Mutating a minibinder against a putative Streptomycetaceae lipoprotein

The starting design is a 65-residue minibinder that lays one of its strands alongside a strand of the target, a putative lipoprotein with a Yx(FWY)xxD motif from Streptomycetaceae. Every structure and every effect on binding described here comes from computation, with nothing measured in an experiment.

Target sequence: MRSRAAATVLALTAATVLAGCAQQPQARMAPVAATAAPSPPPLSVEVVDTPTIGRVLADTNGHTLYLDTQEHPGVFVCVGGCTKTRPPLAHQEGAALRLPTGLAGMLTVVTRPDGSQQLAYDGSPLYTYTGDQQQGDVCGIALHWHAVQPANAPLSR

Starting binder: MKFEKIKDGDTITIIFEANDGGDYQRITIAMNKDEDLEKRIRRYFRKYGKKFRKYYKKFIKILKQ

Modelled complex:
């Protein structure tokens, strides 16, 4: 809980001018701060090209995302030790969800049995695979584990 | 209970939260705008259980606003 009840003890001197806390954007300051234009929020997933199976969904570091064909919202098979080799794609608190332009399908947030939040695509919880070393690797494909391929291939770049 | 619709670029995100008697529910759905939004959302609610179905009509109303 946020307890902003900061009693000012003011030990007599606490010049509490935390200049860092006080924003002072003097309204649009004339002196040109090197203020870059605000960048758009980061994507929640990306589409990357792989040498062997074409386009797949990936996390923001370009690592291929996988689904377990036995899972859907509320039904988790990869729990416990499984997650050490197949980390769930975590949803970060406060992060906006943003899809690449043209990606069909939907992203949702699911709650794992341990209470943590995970992204899902079209109902399938998403995972990476620790055996993948670099962008484009699809080493995590296995009997029930599929690389997630978008229903269309919306991006050229 | 709160509903929120966010438009960010081509992505539409609908968030709703409810806290009924300590049972907190939060559903977040993000998708790009297309002609089948209502159909995709109906399919999702149909598959995933009755506790979400009681919010379905409100969700569709917000989507169409």

On the binder's third strand, A30 forms a backbone hydrogen bond with target L107 and rests against target L97, while T28 meets target V109, I29 meets target M106 and T108, and M31 meets target M106. Binder T11 and N32 hydrogen-bond to the backbone of the target loop spanning L99 to L103, and binder D8 forms a salt bridge with target R98. From the first helix, Y44 and Y48 reach the target's P73 region. Mutations always refer to the binder, and each design is made from and compared with the current lead, initially this one.

1. What does M31Q+N32S+R40E do, given that M31 lies against target M106, loop residue N32 hydrogen-bonds to the backbone of target P100 and L103, and helix residue R40 grazes target A104 to M106? Predicted affinity falls sharply, and the binder cannot be placed reliably. Serine may be too short to replace asparagine's bonds, but added polarity at 31 or charge reversal at 40 could also be responsible.

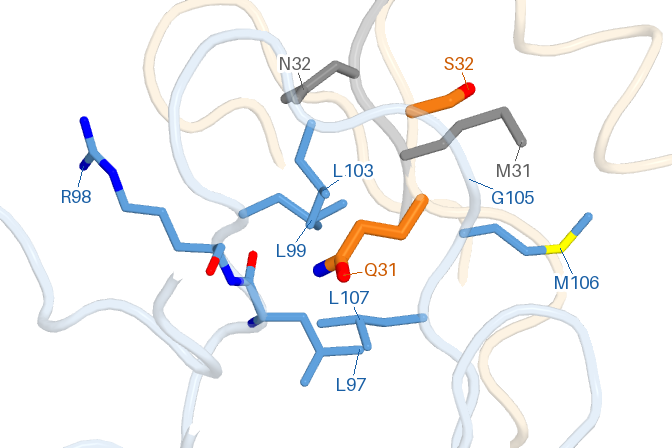
N32S and M31Q overlaid on the lead's pose near target L99, L103 and M106, with old side chains gray, new ones orange and target residues blue. Each close-up shows one of several predicted models, with close polar atoms joined by dashes; the text counts only contacts that most of the models share.

2. In the first helix, Y44 contacts target P73, M106 and T108, and Y48 contacts target H72 and P73. How does Y44E+Y48F fare? The modelled interface deteriorates. E44 keeps only M106, and F48 shifts to T108. New contacts elsewhere, including a hydrogen bond from binder K47 to the backbone of target D122, apparently cannot make up for leaving P73 uncovered.

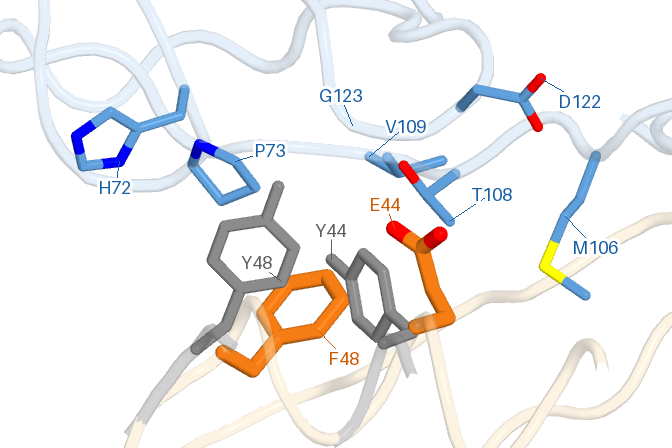
Y44E and Y48F with target H72, P73, M106 and T108.

3. D8, on the first strand, forms a salt bridge with target R98. What happens with D8E? The design is predicted to bind more tightly and becomes the current lead. E8 keeps the salt bridge and also lies against the arginine, so the extra methylene probably adds contact while preserving the charge pairing.

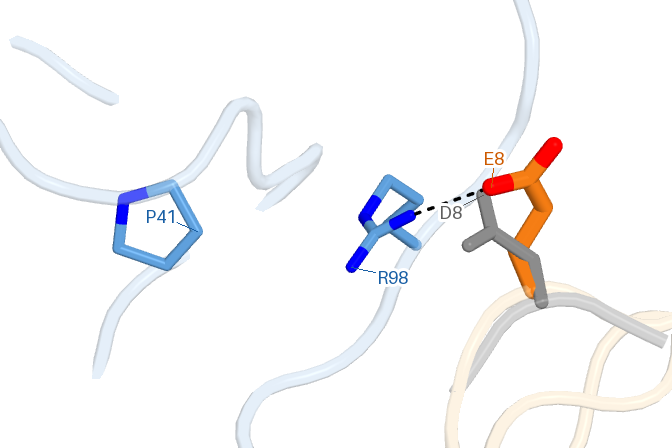
D8E with target P41 and R98.

4. Y44 now rests on target M106 and T108. What is the effect of removing its hydroxyl with Y44F? Predicted affinity falls. F44 touches the same residues, while binder E8 gains contact with target P41 and binder R40 bonds to the backbone of target G105. These contacts do not explain the loss.

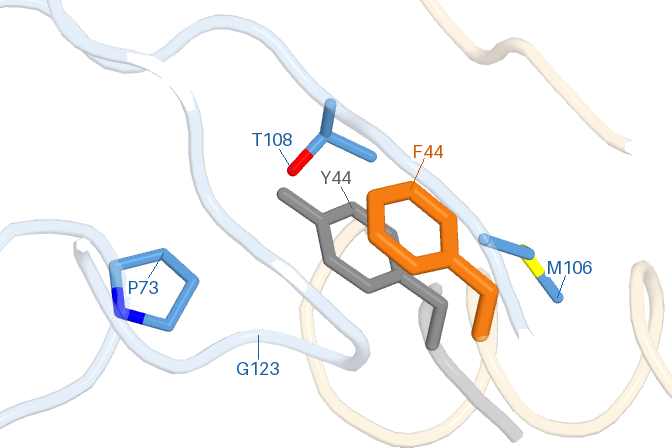
Y44F with target P73, M106 and T108.

5. K7, on the first strand, has no stable target contact, E8 lies against and pairs with target R98, and Y48 covers target H72, P73 and G123. Where does K7I+E8D+Y48E land? It underperforms in silico. I7 stays clear, D8 retains just the salt bridge, and E48 reaches only P73. Undoing the gain of design 3 likely contributes, and losing the ring at 48 may add to the cost.

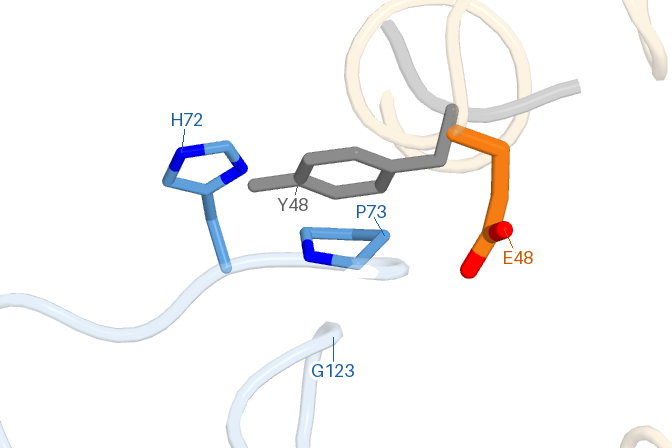
Y48E with target H72, P73 and G123.

6. How does E8D+R40K+Y44F compare, when E8 engages target R98, R40 skims target A104 to M106, and Y44 sits on target M106 and T108? The combination is predicted to impair binding. D8 loses the salt bridge, K40 hydrogen-bonds to the backbone of target A104, and F44 keeps the tyrosine's partners. Designs 3 and 4 already count against E8D and Y44F, so R40K cannot be judged separately.

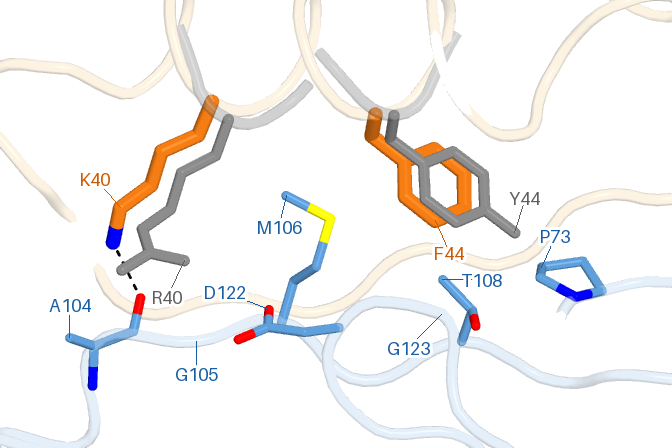
Y44F and R40K with target A104, G105, M106 and T108.

7. Neither I27, on the third strand, nor D34, in the following loop, makes lasting contact with the target. What comes of I27L+D34V? The modelled interface improves, and both mutations enter the current lead. L27 remains out of contact, while V34 settles against target A104. A small hydrophobic side chain plausibly suits alanine's methyl group better than a carboxylate does, though neither mutation is tested alone.

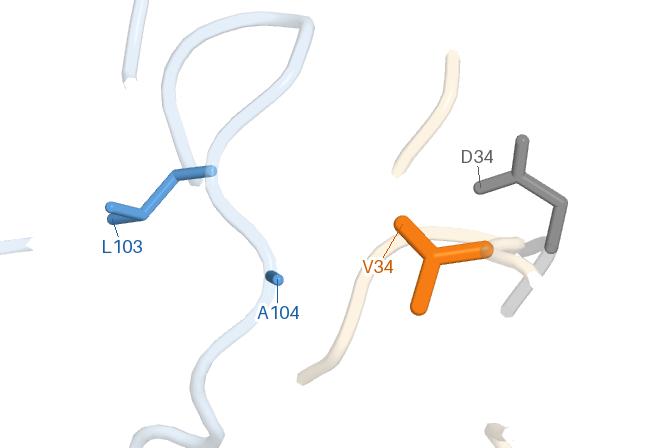
D34V with target L103 and A104.

8. Y56 lies in the second helix, with no persistent contact to the target. What does Y56E do? This design is predicted to bind more weakly. E56 makes no contact either, so the interface offers no explanation. The aromatic ring may support the binder's own fold.

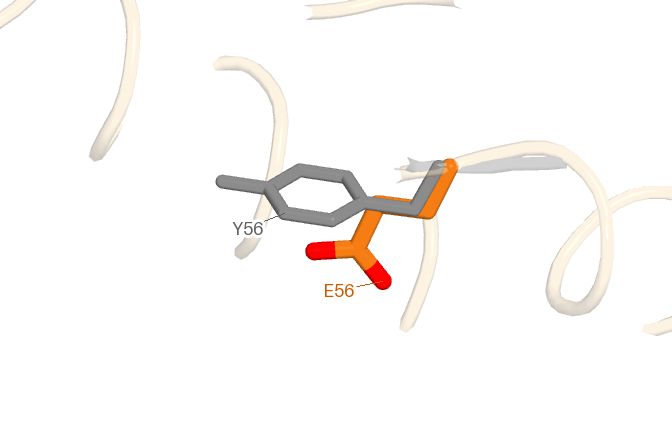
Y56E, with no target residue near enough to be drawn.

9. In the first helix, L37 is clear of the target and Y44 meets target M106 and T108. What follows from L37A+Y44F? Predicted affinity is about unchanged, and the lead stays. A37 remains out of contact and F44 keeps both partners. Binder R40 and I41 gain contact with target A104 and M106, respectively, without evident benefit.

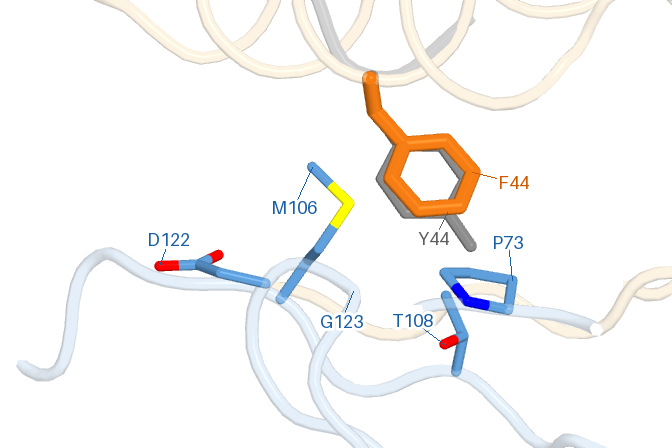
Y44F with target P73, M106, T108 and D122.

10. What does Y44F do by itself in this lead, where the tyrosine still rests on target M106 and T108? The modelled interface is essentially as good as before, and the lead is kept. F44 makes the same contacts, suggesting that the ring does most of the work. The penalty in design 4 may therefore depend on the surrounding sequence.

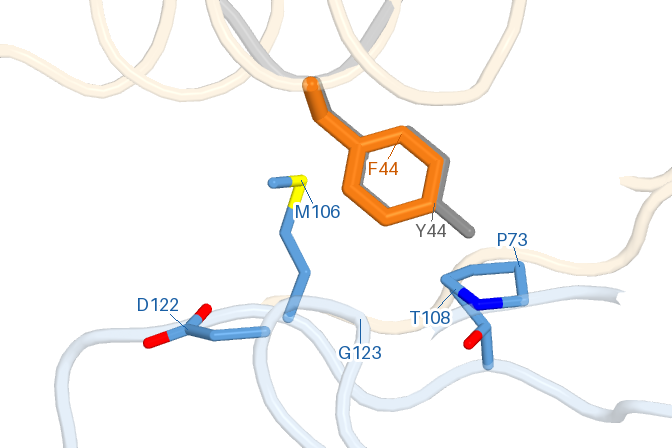
Y44F with target M106, T108, D122 and G123.

11. In this lead, E8 only brushes target P41 and R98, and R40 only brushes target A104 and M106. How does E8M+R40F perform? Predicted affinity drops steeply. M8 lies against target P41 and A96, and F40 against target M106, which binder Y44 no longer contacts. The new ring may displace Y44, and methionine cannot pair with R98, but the two effects are not separated.

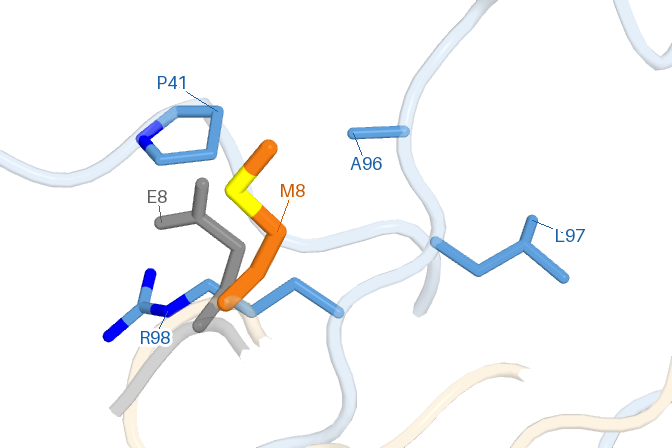
E8M with target P41, A96, L97 and R98.

12. M31, on the third strand, lightly touches target L99, G105 and M106. What is the result of M31L? The mutation is predicted to impair binding, although L31 makes firmer contact with M106. Branched leucine may fit beside the paired strands less well than flexible methionine, but the contacts alone do not show why.

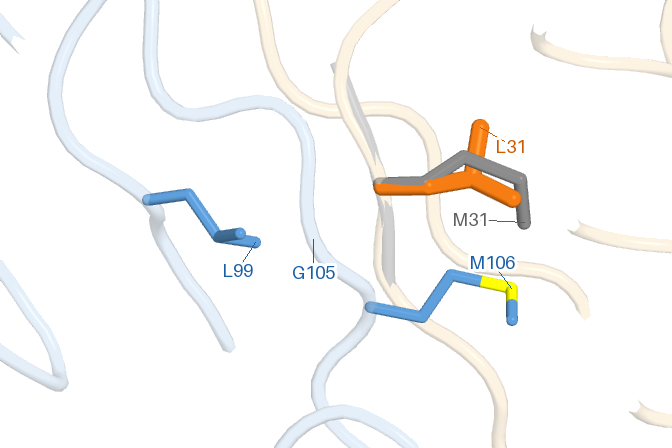
M31L with target L99, G105 and M106.

13. T11, on the second strand, touches target R98 and bonds to the backbone of target L99. N32 touches L99 and bonds to target P100 and L103, while Y48 covers target H72, P73 and G123. What does T11E+N32S+Y48T bring? It underperforms badly in silico, with no dependable binding arrangement. Both hydrogen-bonding anchors on the target loop change along with an aromatic contact, and any of these losses could matter.

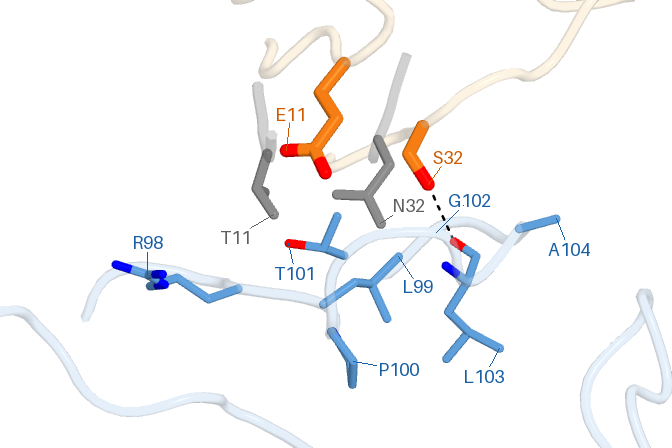
N32S and T11E with the target loop from R98 to A104.

14. Loop residue K33 has no regular target partner, and Y44 contacts target M106 and T108. How does K33Y+Y44F turn out? The modelled interface deteriorates. Y33 stays out of contact, while F44 keeps its partners and adds target D122. Since Y44F alone is neutral in this lead, K33Y is the likelier cause, for reasons the contacts do not reveal.

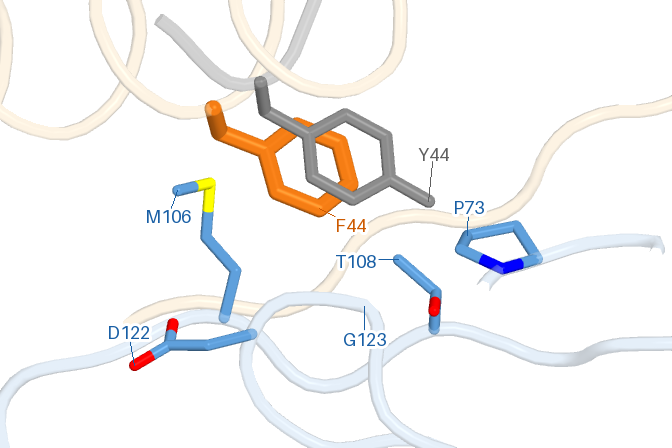
Y44F with target M106, T108 and D122.

15. Loop residue E35 and second-helix residue F52 make no sustained target contact, whereas Y48 covers target H72, P73 and G123. What about E35P+Y48H+F52Y? Predicted affinity rises, and all three mutations pass into the current lead. H48 keeps P73 and G123, P35 and Y52 stay clear, and binder Y44 loses target T108. The contacts do not account for the gain. Proline might stiffen the loop, or the smaller ring might fit better, but no single mutation can be credited.

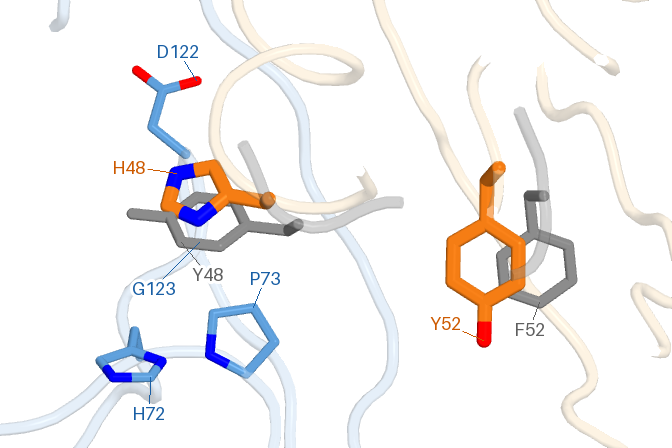
Y48H and F52Y with target H72, P73, D122 and G123.

16. N32 lies against target L99 and bonds to the backbone of target P100 and L103, and R40 now rests on target A104. What happens with N32G+R40E? The design is predicted to bind far more weakly, and its position on the target is uncertain. Glycine has no side chain to offer the loop. This fits designs 1 and 13, which also replace N32, although R40E may share the blame.

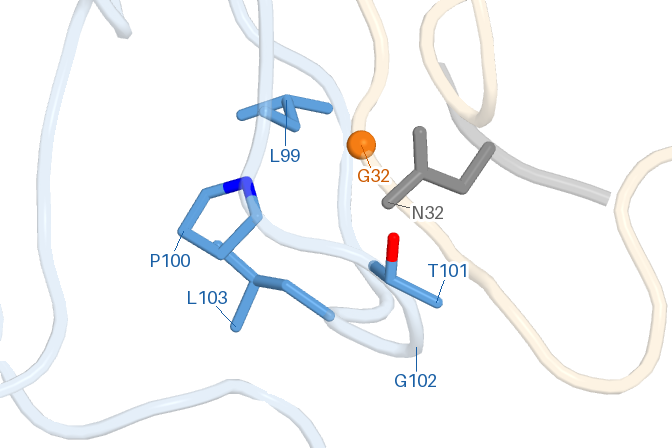
N32G overlaid on the lead's pose, with target L99 to L103.

17. On the third strand, R26 makes no consistent target contact and I29 lies against target M106 and T108. How does R26K+I29P fare? The modelled interface deteriorates severely, leaving no trustworthy placement. Proline lacks a backbone NH and distorts strands, so placing it beside A30 probably disrupts the pairing with the target. The conservative R26K is a less likely cause.

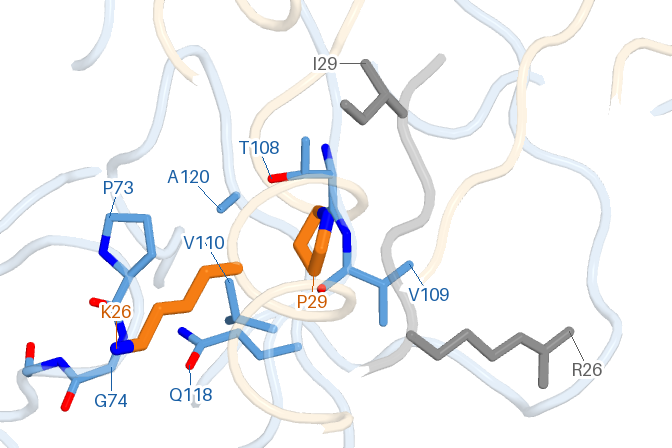
I29P and R26K overlaid on the lead's pose, with target P73, T108, V109 and V110.

18. V34 and R40 both contact target A104, and helix residue I41 contacts target M106. What does V34M+R40Y+I41Y do? Predicted affinity falls a long way. M34 and Y41 have no stable target partners, and Y40 moves onto target G105 and M106. Binder M31 gains contact with M106, but N32 loses target L99. The larger side chains may crowd this region and pull the binder off A104.

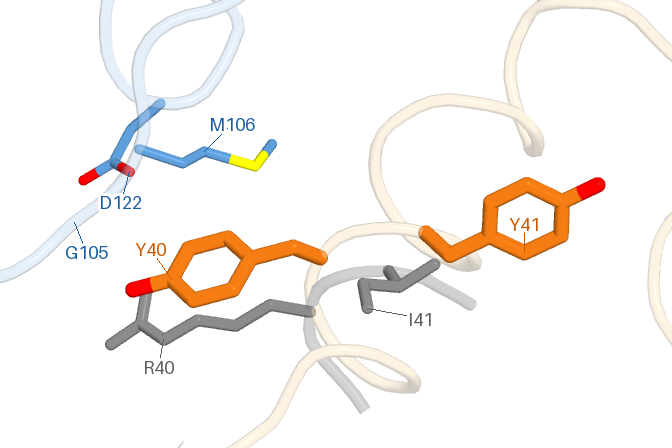
R40Y and I41Y with target G105, M106 and D122, the old binder overlaid on the new pose.

19. I41 sits against target M106. What is the effect of shortening it with I41A? Predicted binding hardly changes, and the lead stays. A41 only grazes M106, but binder M31 now makes firmer contact there, perhaps compensating for the smaller side chain.

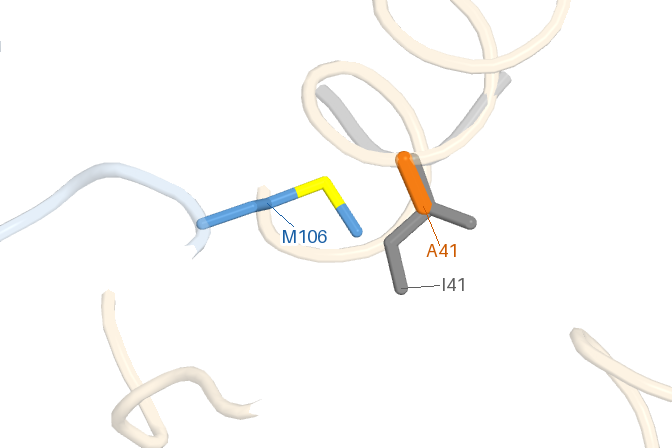
I41A with target M106.

The best overall is design 15, which carries D8E+I27L+D34V+E35P+Y48H+F52Y. It is predicted to bind far more tightly than the starting design, and its interface is modelled with confidence.

Final binder: MKFEKIKEGDTITIIFEANDGGDYQRLTIAMNKVPDLEKRIRRYFRKHGKKYRKYYKKFIKILKQ

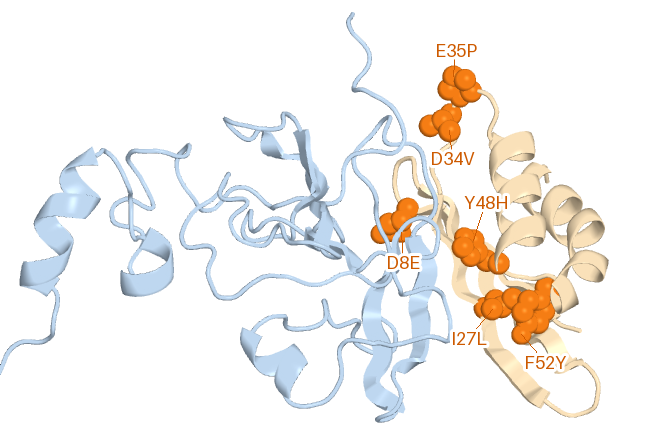
The final complex, with the target pale blue, the binder pale orange and side chains that differ from the start as orange spheres.

The predictions favor a binder that pairs an intact strand with target L107 through the backbone of A30, with T28 against target V109 and hydrophobic I29 against target M106 and T108. They also favor small polar side chains along the target's L99 to L103 loop: binder T11 and N32 bond to its backbone, and D10 bonds to target T101. Every design replacing N32 suffers a large predicted loss, though always alongside other mutations. At position 8, glutamate is preferred to aspartate near target R98, although that salt bridge does not persist in the final model.

Around target A104 and M106, the models favor valine at binder position 34, arginine at 40 and methionine over leucine at 31, while 41 tolerates either isoleucine or alanine. Rings suit the helix positions: tyrosine at 44 against target M106, with phenylalanine at best equal, and histidine or tyrosine at 48 against target P73 and G123. On evidence mostly from combined mutations, the predictions argue against proline in the pairing strand, aromatic bulk at 40, and glutamate at 40, 44 or 48. Even away from the interface, as at Y56, replacing an aromatic residue with a charged one can lower predicted affinity.